Student: The target is a DUF3806 domain-containing protein from an Alphaproteobacteria bacterium.

Target sequence: MQALTKDDLARLETARMVVSDLVRAQLGDAAASSIDLAVLQTLLDRKVPAPDETYKLQCMGIVFGDLLCARTRFEWRIVDDEYGRDPTLVYSGKAFQFNVLTAISKRVENGEDIDLVDMADWALERAEAGAGAEVH

Starting minibinder: SLLKKLIKNKKKFKGVFKVIFKFSDIMLTAGSIEELKEALRKALKKEGINLSDKELDELVKDAMIYMKAMNHGNPEAFLNL

Predicted structure:
């Protein structure tokens, strides 16, 4: 796992702008300036972005990740492996990753119900229950 | 793959896939195979599914492929299970 480079940080910032634009279009400027889980959930309940808009759905995953980082021990890291190089949440002090980039998109694309609070609670429960080995 | 072996048992297949699908949100590192195995066993037990140790070893392989694929949005790895 690696720290984010300048280009990685710019990628995250672009995603934040994409989601802000979606929120503003749906809920207005006030909501776009103060995005929380309820705002994201409202967009998803309205089927925004559409199931075929994979990039925008992944941008929603990045903002979901930001909200977790702001309130928990999750931190942004780069995971670079045989399947790609992508930003991922890592739980500080644990060998635990949460794949926020695809957590939303895979469910929307598969017609699954989405509950962001439940997803966050499950991920935190796993991370805190010692599901990963301690990192040395 | 265990999923392919379960295709005749529709209820068991759906339950096992539901667990792997949810676990593809996460990845465990360093010492994580044994921890993933026991986490899967526990989650499956909550779904009323008890696997033998050998079956669970096979499921861990399926789950690790799916976790890696889903971290990067690469569903093609799923087609090879």
């Amino acid at each position: 796992m690696q720290a984010l480079t300048k280009d990685d940080l710019a990628r995250l910032e672009t995603a934040r702008m994409v989601v802000s634009d979606l929120v503003r279009a749906q809920l207005g400027d006030a909501a776009a300036s103060s995005i929380d889980l309820a705002v994201l959930q409202t967009l998803l309940d309205r089927k925004v972005p559409a199931p075929d808009e994979t990039y925008k759905l992944q941008c929603m995953g990045i903002v979901f990740g930001d909200l977790l980082c702001a309130r928990t021990r999750f931190e942004w890291r780069i995971v670079d492996d045989e399947y790609g190089r992508d930003p991922t949440l890592v739980y500080s002090g644990k060998a635990f990753q949460f794949n926020v980039l695809t957590a939303i998109s895979k469910r929307v694309e598969n017609g699954e119900d989405i509950d962001l609070v439940d997803m966050a609670d499950w991920a935190l429960e796993r991370a805190e229950a010692g599901a990963g080995a301690e990192v040395h | 793959s265990l999923l392919k072996k379960l295709i005749k048992n529709k209820k068991k297949f759906k339950g096992v896939f539901k667990v792997i699908f949810k676990f593809s949100d996460i990845m465990l590192t360093a010492g994580s195979i044994e921890e993933l195995k026991e986490a899967l066993r526990k989650a499956l037990k909550k779904e009323g599914i008890n696997l033998s140790d050998k079956e669970l070893d096979e499921l861990v392989k399926d789950a690790m492929i799916y976790m890696k694929a889903m971290n990067h949005g690469n569903p093609e790895a799923f087609l090879n299970l």

Tutor: All complexes here are computer models, so structures and outcomes alike are predicted rather than measured.

Student: What does N74Q do in the first round?

Tutor: Predicted affinity is much lower, so the starting design stays as the parent sequence. The binder's Asn74 lies in a loop and only grazes the target's Tyr83. With the longer glutamine, the model cannot place the binder reliably, and so faint a contact does not explain why.

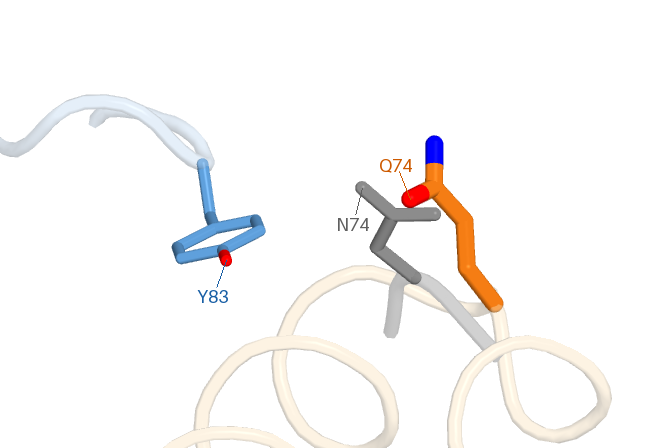
N74Q near the target's Tyr83, with the old side chain gray, the new one orange and target residues blue. In every panel, a dashed line is a polar contact in that particular model; some don't hold up in repeat predictions, and the text doesn't count them.

Student: And D25S?

Tutor: It is predicted to be very harmful, with no dependable binding arrangement. Asp25, in the binder's second helix, forms salt bridges with the target's Lys106 and Arg107, rests against Phe98 and hydrogen-bonds to Asn99, backbone to backbone. Short, neutral serine cannot form salt bridges, which probably costs the binder an anchor.

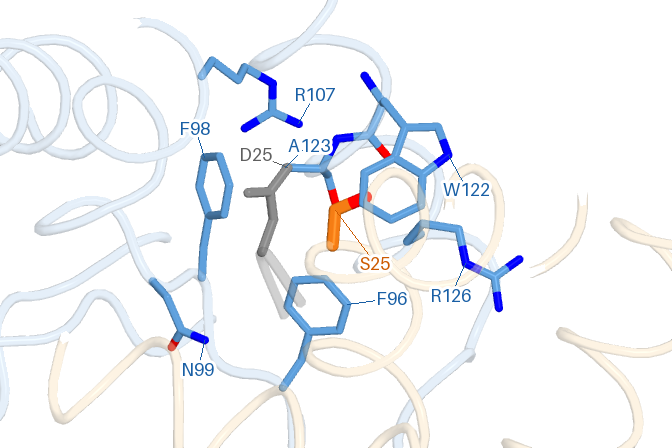
D25S with the target's Phe98, Asn99, Arg107 and Trp122.

Student: What about F17W?

Tutor: The modelled interaction gets much stronger, and this becomes the parent sequence. Phe17, in the second helix, has no stable target contact, and tryptophan only brushes the target's Glu112. The binder shifts, however: its Lys10 gains a hydrogen bond to the target's Asn110, and its Glu35 a salt bridge with Arg126, while some other contacts go. The larger ring may help indirectly, by changing how the binder sits.

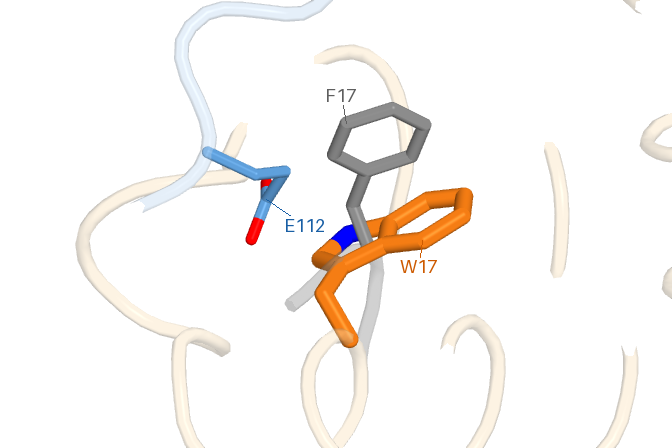
F17W beside the target's Glu112.

Student: How does F21D+E35K+K68R+M70P fare?

Tutor: It is far inferior by the score, and the model finds no trustworthy placement. In the parent sequence, Phe21 in the second helix lies against the target's Lys106, Arg107, Asn110 and Glu112, and Glu35 in the third pairs with Arg126. In the fourth, Lys68 meets the target's Tyr83 and Met70 skims Lys106 and Asn110. Losing a ring, reversing a charge and putting proline in a helix could each hurt, but their effects cannot be separated.

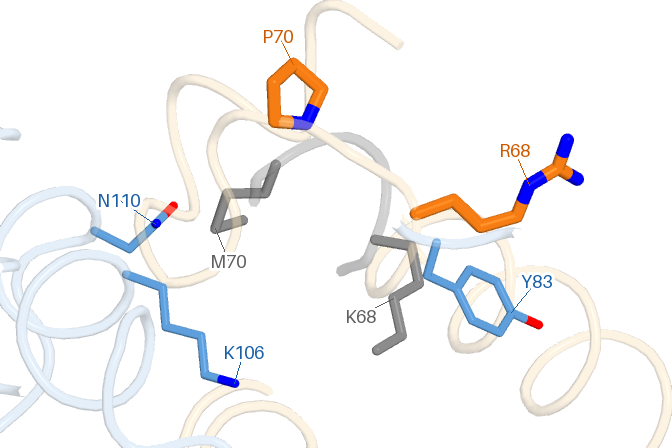
K68R+M70P with the target's Tyr83, Lys106 and Asn110.

Student: And F21S+E35P+N71D+L81V?

Tutor: The predicted effect is strongly negative. In a shifted binder, Ser21 hydrogen-bonds to the target's Glu112 and, through its backbone, Lys106, but packs less broadly than phenylalanine. Pro35 gives up the salt bridge to the target's Arg126. Asp71, in the fourth helix, turns a faint contact with the target's Thr102 into a hydrogen bond, and the binder's last residue stays off the interface. The new bonds apparently fail to repay the losses.

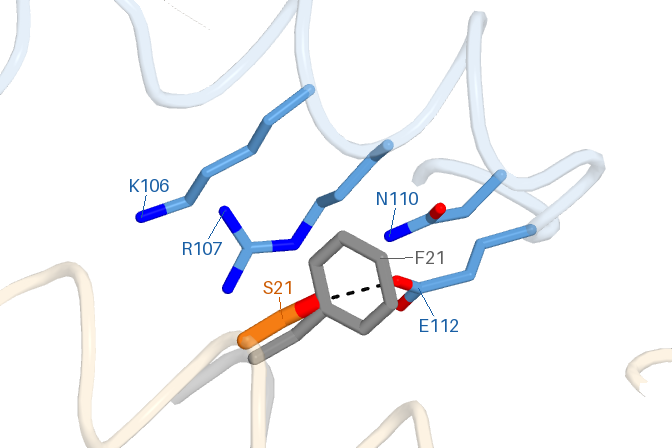
F21S with the target's Lys106, Arg107, Asn110 and Glu112.

Student: What happens with F21N alone?

Tutor: Predicted affinity falls steeply, and no reliable complex emerges. Asparagine is smaller and more polar than the ring that covers the target's Lys106, Arg107, Asn110 and Glu112. In this parent sequence, that packing seems hard to give up.

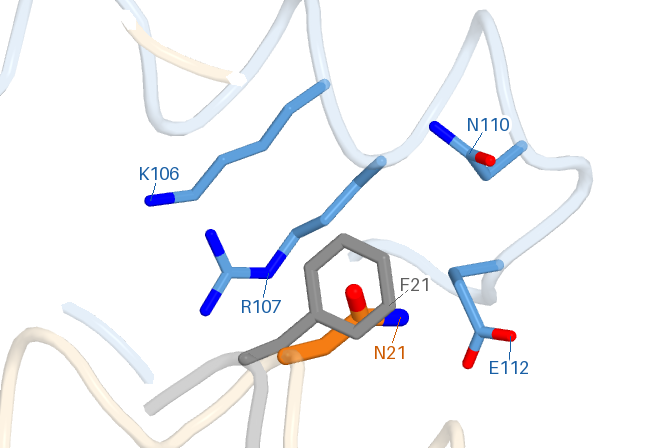
F21N with the target's Lys106, Arg107, Asn110 and Glu112.

Student: What about F21Y+S24H+I26A+E35F?

Tutor: The modelled interaction gets much weaker. The binder's Tyr21 keeps the ring's packing and adds a hydrogen bond to the target's Asn110, while His24, like the serine before it, bonds to Lys106. But trimming the binder's loop residue Ile26 keeps only the target's Phe96 of its Phe96 and Trp122 contacts, and Phe35 cannot form a salt bridge with Arg126. The binder also moves, losing the backbone bond from its Met27 to the target's Gln97. Any of these losses could contribute.

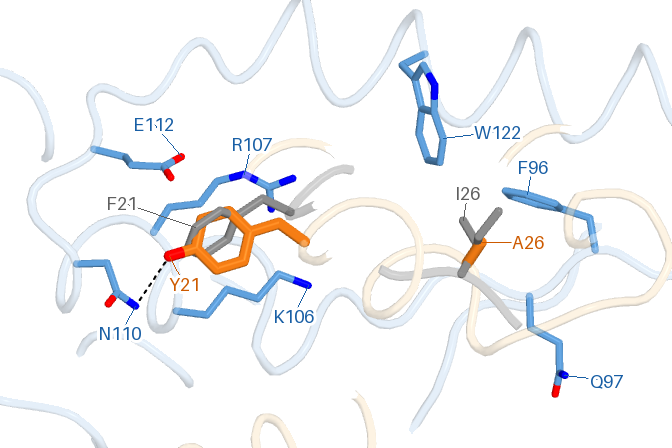
F21Y+I26A with the target's Phe96, Lys106, Asn110 and Trp122.

Student: What does M27K do?

Tutor: It is predicted to be helpful and is carried forward. Like methionine, lysine in this binder loop lies against the target's Gln97 and keeps the backbone hydrogen bond to it. The binder shifts, its Asn71 gaining a hydrogen bond to the target's Thr102 and its Lys10 losing the one to Asn110. The unchanged local contacts leave the gain unexplained.

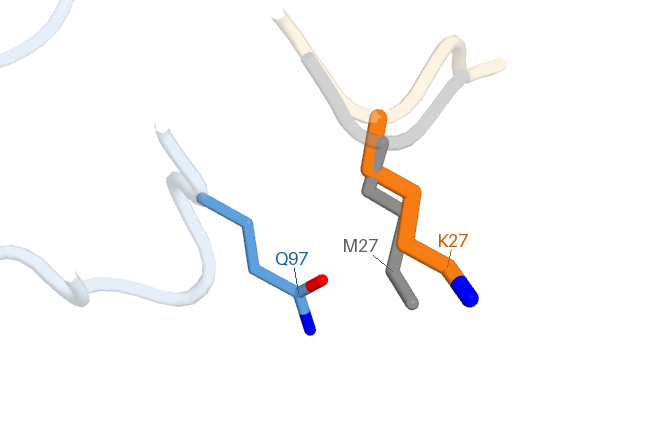
M27K beside the target's Gln97.

Student: And F21N+S32D+K68N+A69Y?

Tutor: Predicted affinity is higher, making this the new parent sequence. The binder's Asn21 trades broad packing for hydrogen bonds to the target's Glu112 and the Lys106 backbone. Asp32, in the third helix, forms a salt bridge with the target's Arg126, which serine hardly reached. Asn68 loses lysine's hydrogen bond to the target's Tyr83 but still rests on it, now joined by Tyr69, where alanine had no lasting contact. As the binder shifts, its Lys14 bonds to the target's Asn110 and Gly111, and its Lys22 leaves Asp118 and Trp122.

No single mutation can take the credit. Since F21N alone is harmful in the predictions for an earlier parent sequence, its effect probably depends on its surroundings.

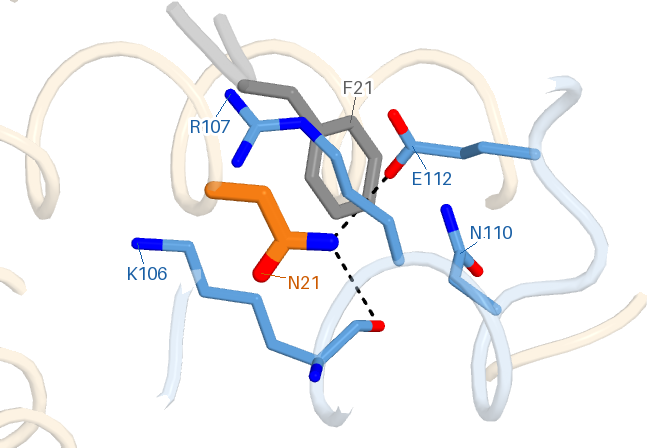
F21N with the target's Lys106, Arg107, Asn110 and Glu112.

Student: What about N68A?

Tutor: It is predicted to be harmless but no better, so Asn68 stays. Alanine still rests on the target's Tyr83, suggesting that the amide adds little. The binder's Lys14 loses its backbone bond to the target's Asn110 at no evident cost.

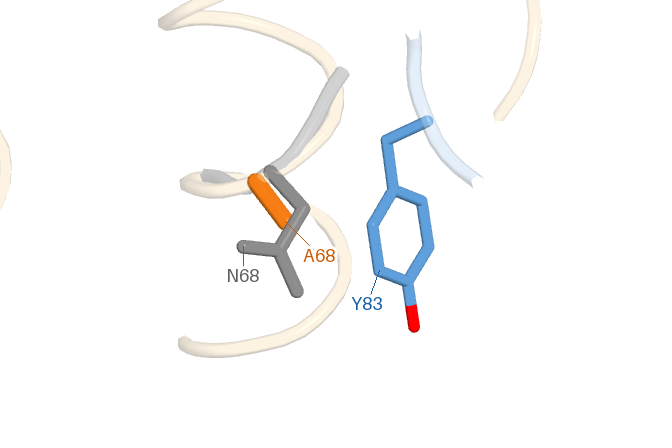
N68A beside the target's Tyr83.

Student: How does K22L+S24V+D25N+N68E fare?

Tutor: The predicted effect is strongly negative, with no credible placement. The binder's Lys22 only grazes the target's Arg107, and Asn68 lies on Tyr83. The likelier trouble is that Val24 lacks the hydroxyl for bonding to the target's Lys106, and Asn25 lacks the charge for pairing with Lys106 and Arg107, though this round isolates neither.

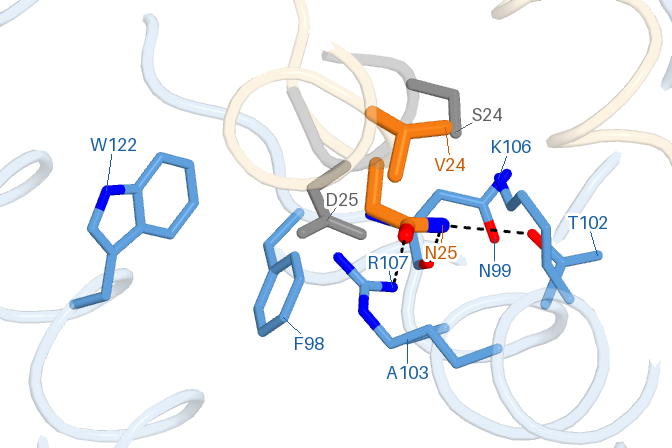
S24V+D25N with the target's Asn99, Lys106 and Arg107.

Student: And K12E?

Tutor: Predicted affinity is about the same, and the parent sequence stays. Neither residue at this second-helix position holds a target contact, which may be why reversing the charge is tolerated. The binder's Lys14 does lose its bond to the target's Gly111 backbone.

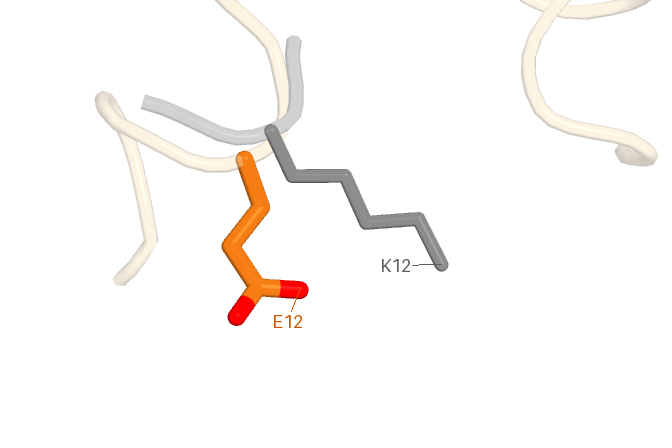
K12E, with no target residue near enough to be drawn.

Student: What does N21L do?

Tutor: The modelled interaction gets far weaker. Leucine packs against the target's Lys106, Arg107 and Glu112 but cannot make asparagine's side-chain hydrogen bonds. The binder's Lys14 also loses its bonds to the target's Asn110 and Gly111, and Met70 its bond to Thr102. This parent sequence seems to rely on a polar network that hydrophobic packing does not replace.

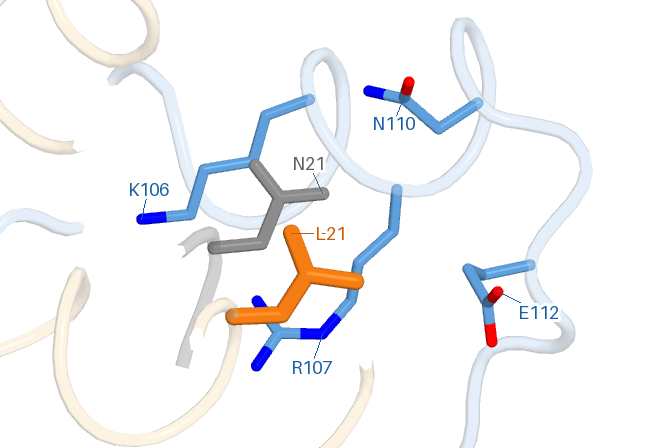
N21L with the target's Lys106, Arg107, Asn110 and Glu112.

Student: And N21L+D25E+K27R+I65H?

Tutor: It is far inferior by the score. The binder's Leu21 again forfeits the hydrogen bonds, while Glu25 keeps the salt bridges to the target's Lys106 and Arg107. Arg27 only skims the target's Gln97 and nearby residues, and His65, in the fourth helix, loses isoleucine's slight touch on Tyr83. Given the previous round, N21L could be enough to explain the drop.

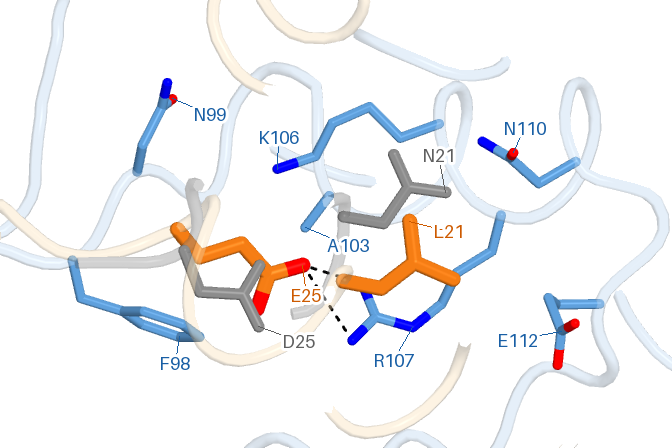
N21L+D25E with the target's Phe98, Lys106, Arg107 and Glu112.

Student: What about G73S?

Tutor: Predicted affinity is much lower. Gly73, in the loop after the binder's fourth helix, lightly touches the target's Gln58, Leu101 and Thr102. Serine adds hydrogen bonds to the target's Asp86, but the binder's Lys14 and Asn21 lose bonds around Asn110, Gly111 and Lys106. The loop may need glycine's small size or backbone freedom.

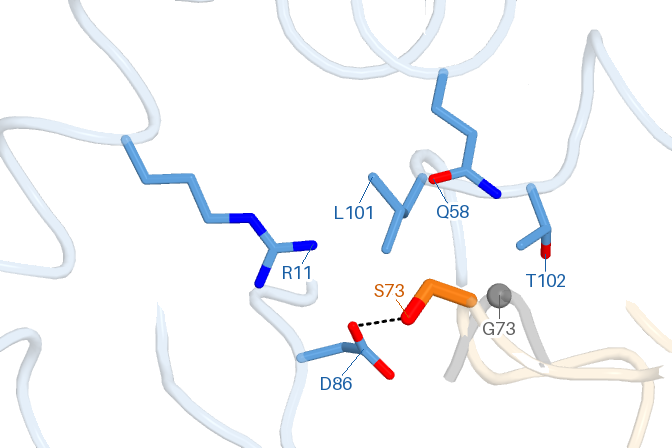
G73S with the target's Gln58, Asp86, Leu101 and Thr102.

Student: What happens with D25E alone?

Tutor: The predicted effect is negative. Glutamate keeps both salt bridges and adds packing on the target's Ala103 and Lys106. Yet the binder's Asn21 loses its bond to the Lys106 backbone, and its Lys14 those to the target's Asn110 and Gly111. The extra carbon probably nudges the helix out of position.

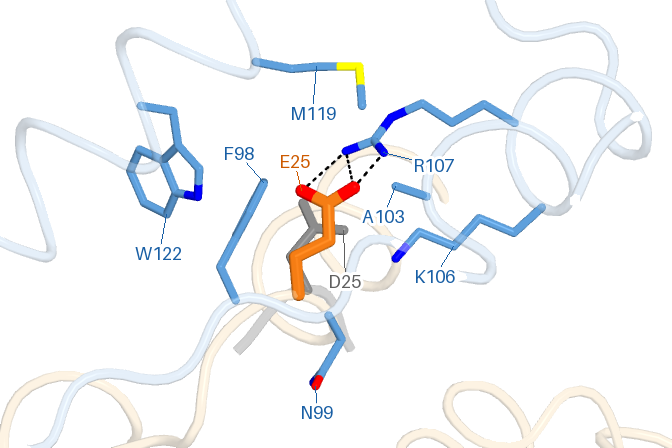
D25E with the target's Phe98, Ala103, Lys106 and Arg107.

Student: And D25Y?

Tutor: It is predicted to be very harmful, and the model settles on no convincing complex. Tyrosine removes the charge facing the target's Lys106 and Arg107, and its ring may crowd the space beside Phe98.

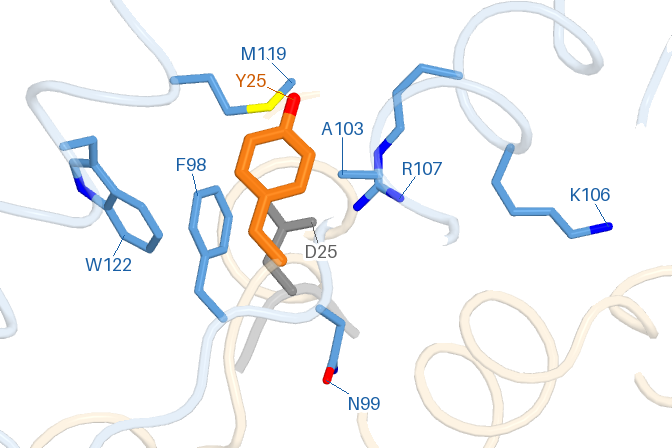
D25Y with the target's Phe98, Asn99, Lys106 and Arg107.

Student: What about D25N?

Tutor: The modelled interaction gets much weaker. Asparagine still rests on the target's Phe98 and hydrogen-bonds to Asn99 and Arg107, but both salt bridges vanish. Its shape is nearly that of aspartate, so the charge appears decisive.

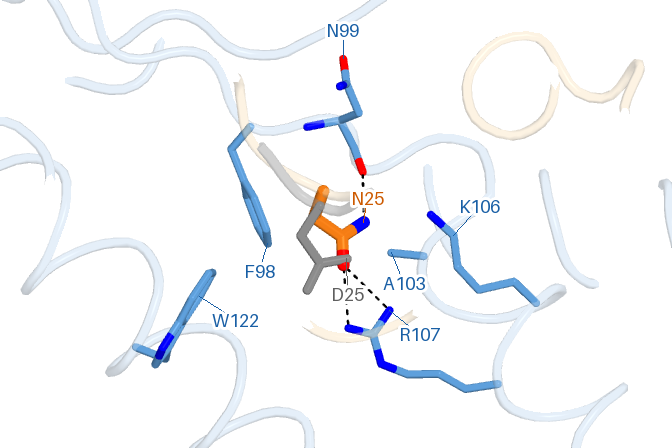
D25N with the target's Phe98, Asn99, Lys106 and Arg107.

Student: Which design is best overall?

Tutor: The one from round nine, carrying F17W+F21N+M27K+S32D+K68N+A69Y. Its predicted affinity is far higher than the starting design's, and its interface is modelled with confidence.

Final sequence: SLLKKLIKNKKKFKGVWKVINKFSDIKLTAGDIEELKEALRKALKKEGINLSDKELDELVKDAMIYMNYMNHGNPEAFLNL

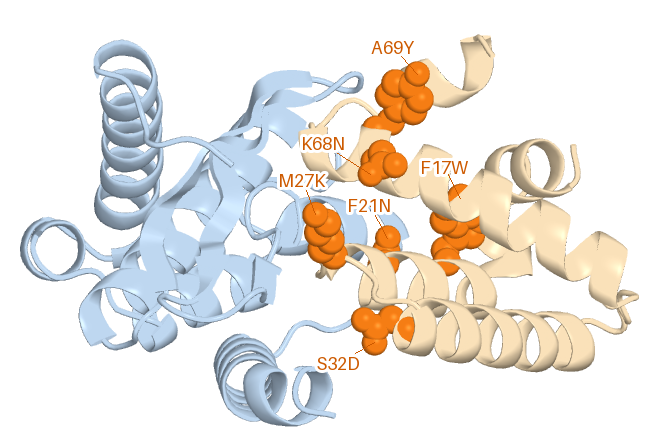
The final complex, with the target pale blue, the binder pale orange and side chains that differ from the start as orange spheres.

Student: So what does this target want from a binder?

Tutor: The predictions favor a short, negatively charged side chain at binder position 25, facing the target's Lys106 and Arg107. Aspartate beats glutamate, and every neutral replacement fares much worse. Beside it, Ser24 bonds to the target's Lys106 and Asn99. Position 21 depends on context: phenylalanine beats asparagine in an earlier design, while asparagine beats leucine in the final one. Trp17 and Lys27 each help, perhaps indirectly.

The binder's Ile26 supplies hydrophobic packing on the target's Phe96 and Trp122, Asp32 pairs with Arg126, Tyr69 lies on Tyr83, and His72 hydrogen-bonds to Asp81 and Asp86, though none is tested alone. Positions 12 and 68 tolerate the single mutations tried. The predictions argue against enlarging the binder's Gly73 or Asn74, removing the charge at position 25, or accepting a new contact that disrupts the hydrogen bonds around the target's Lys106.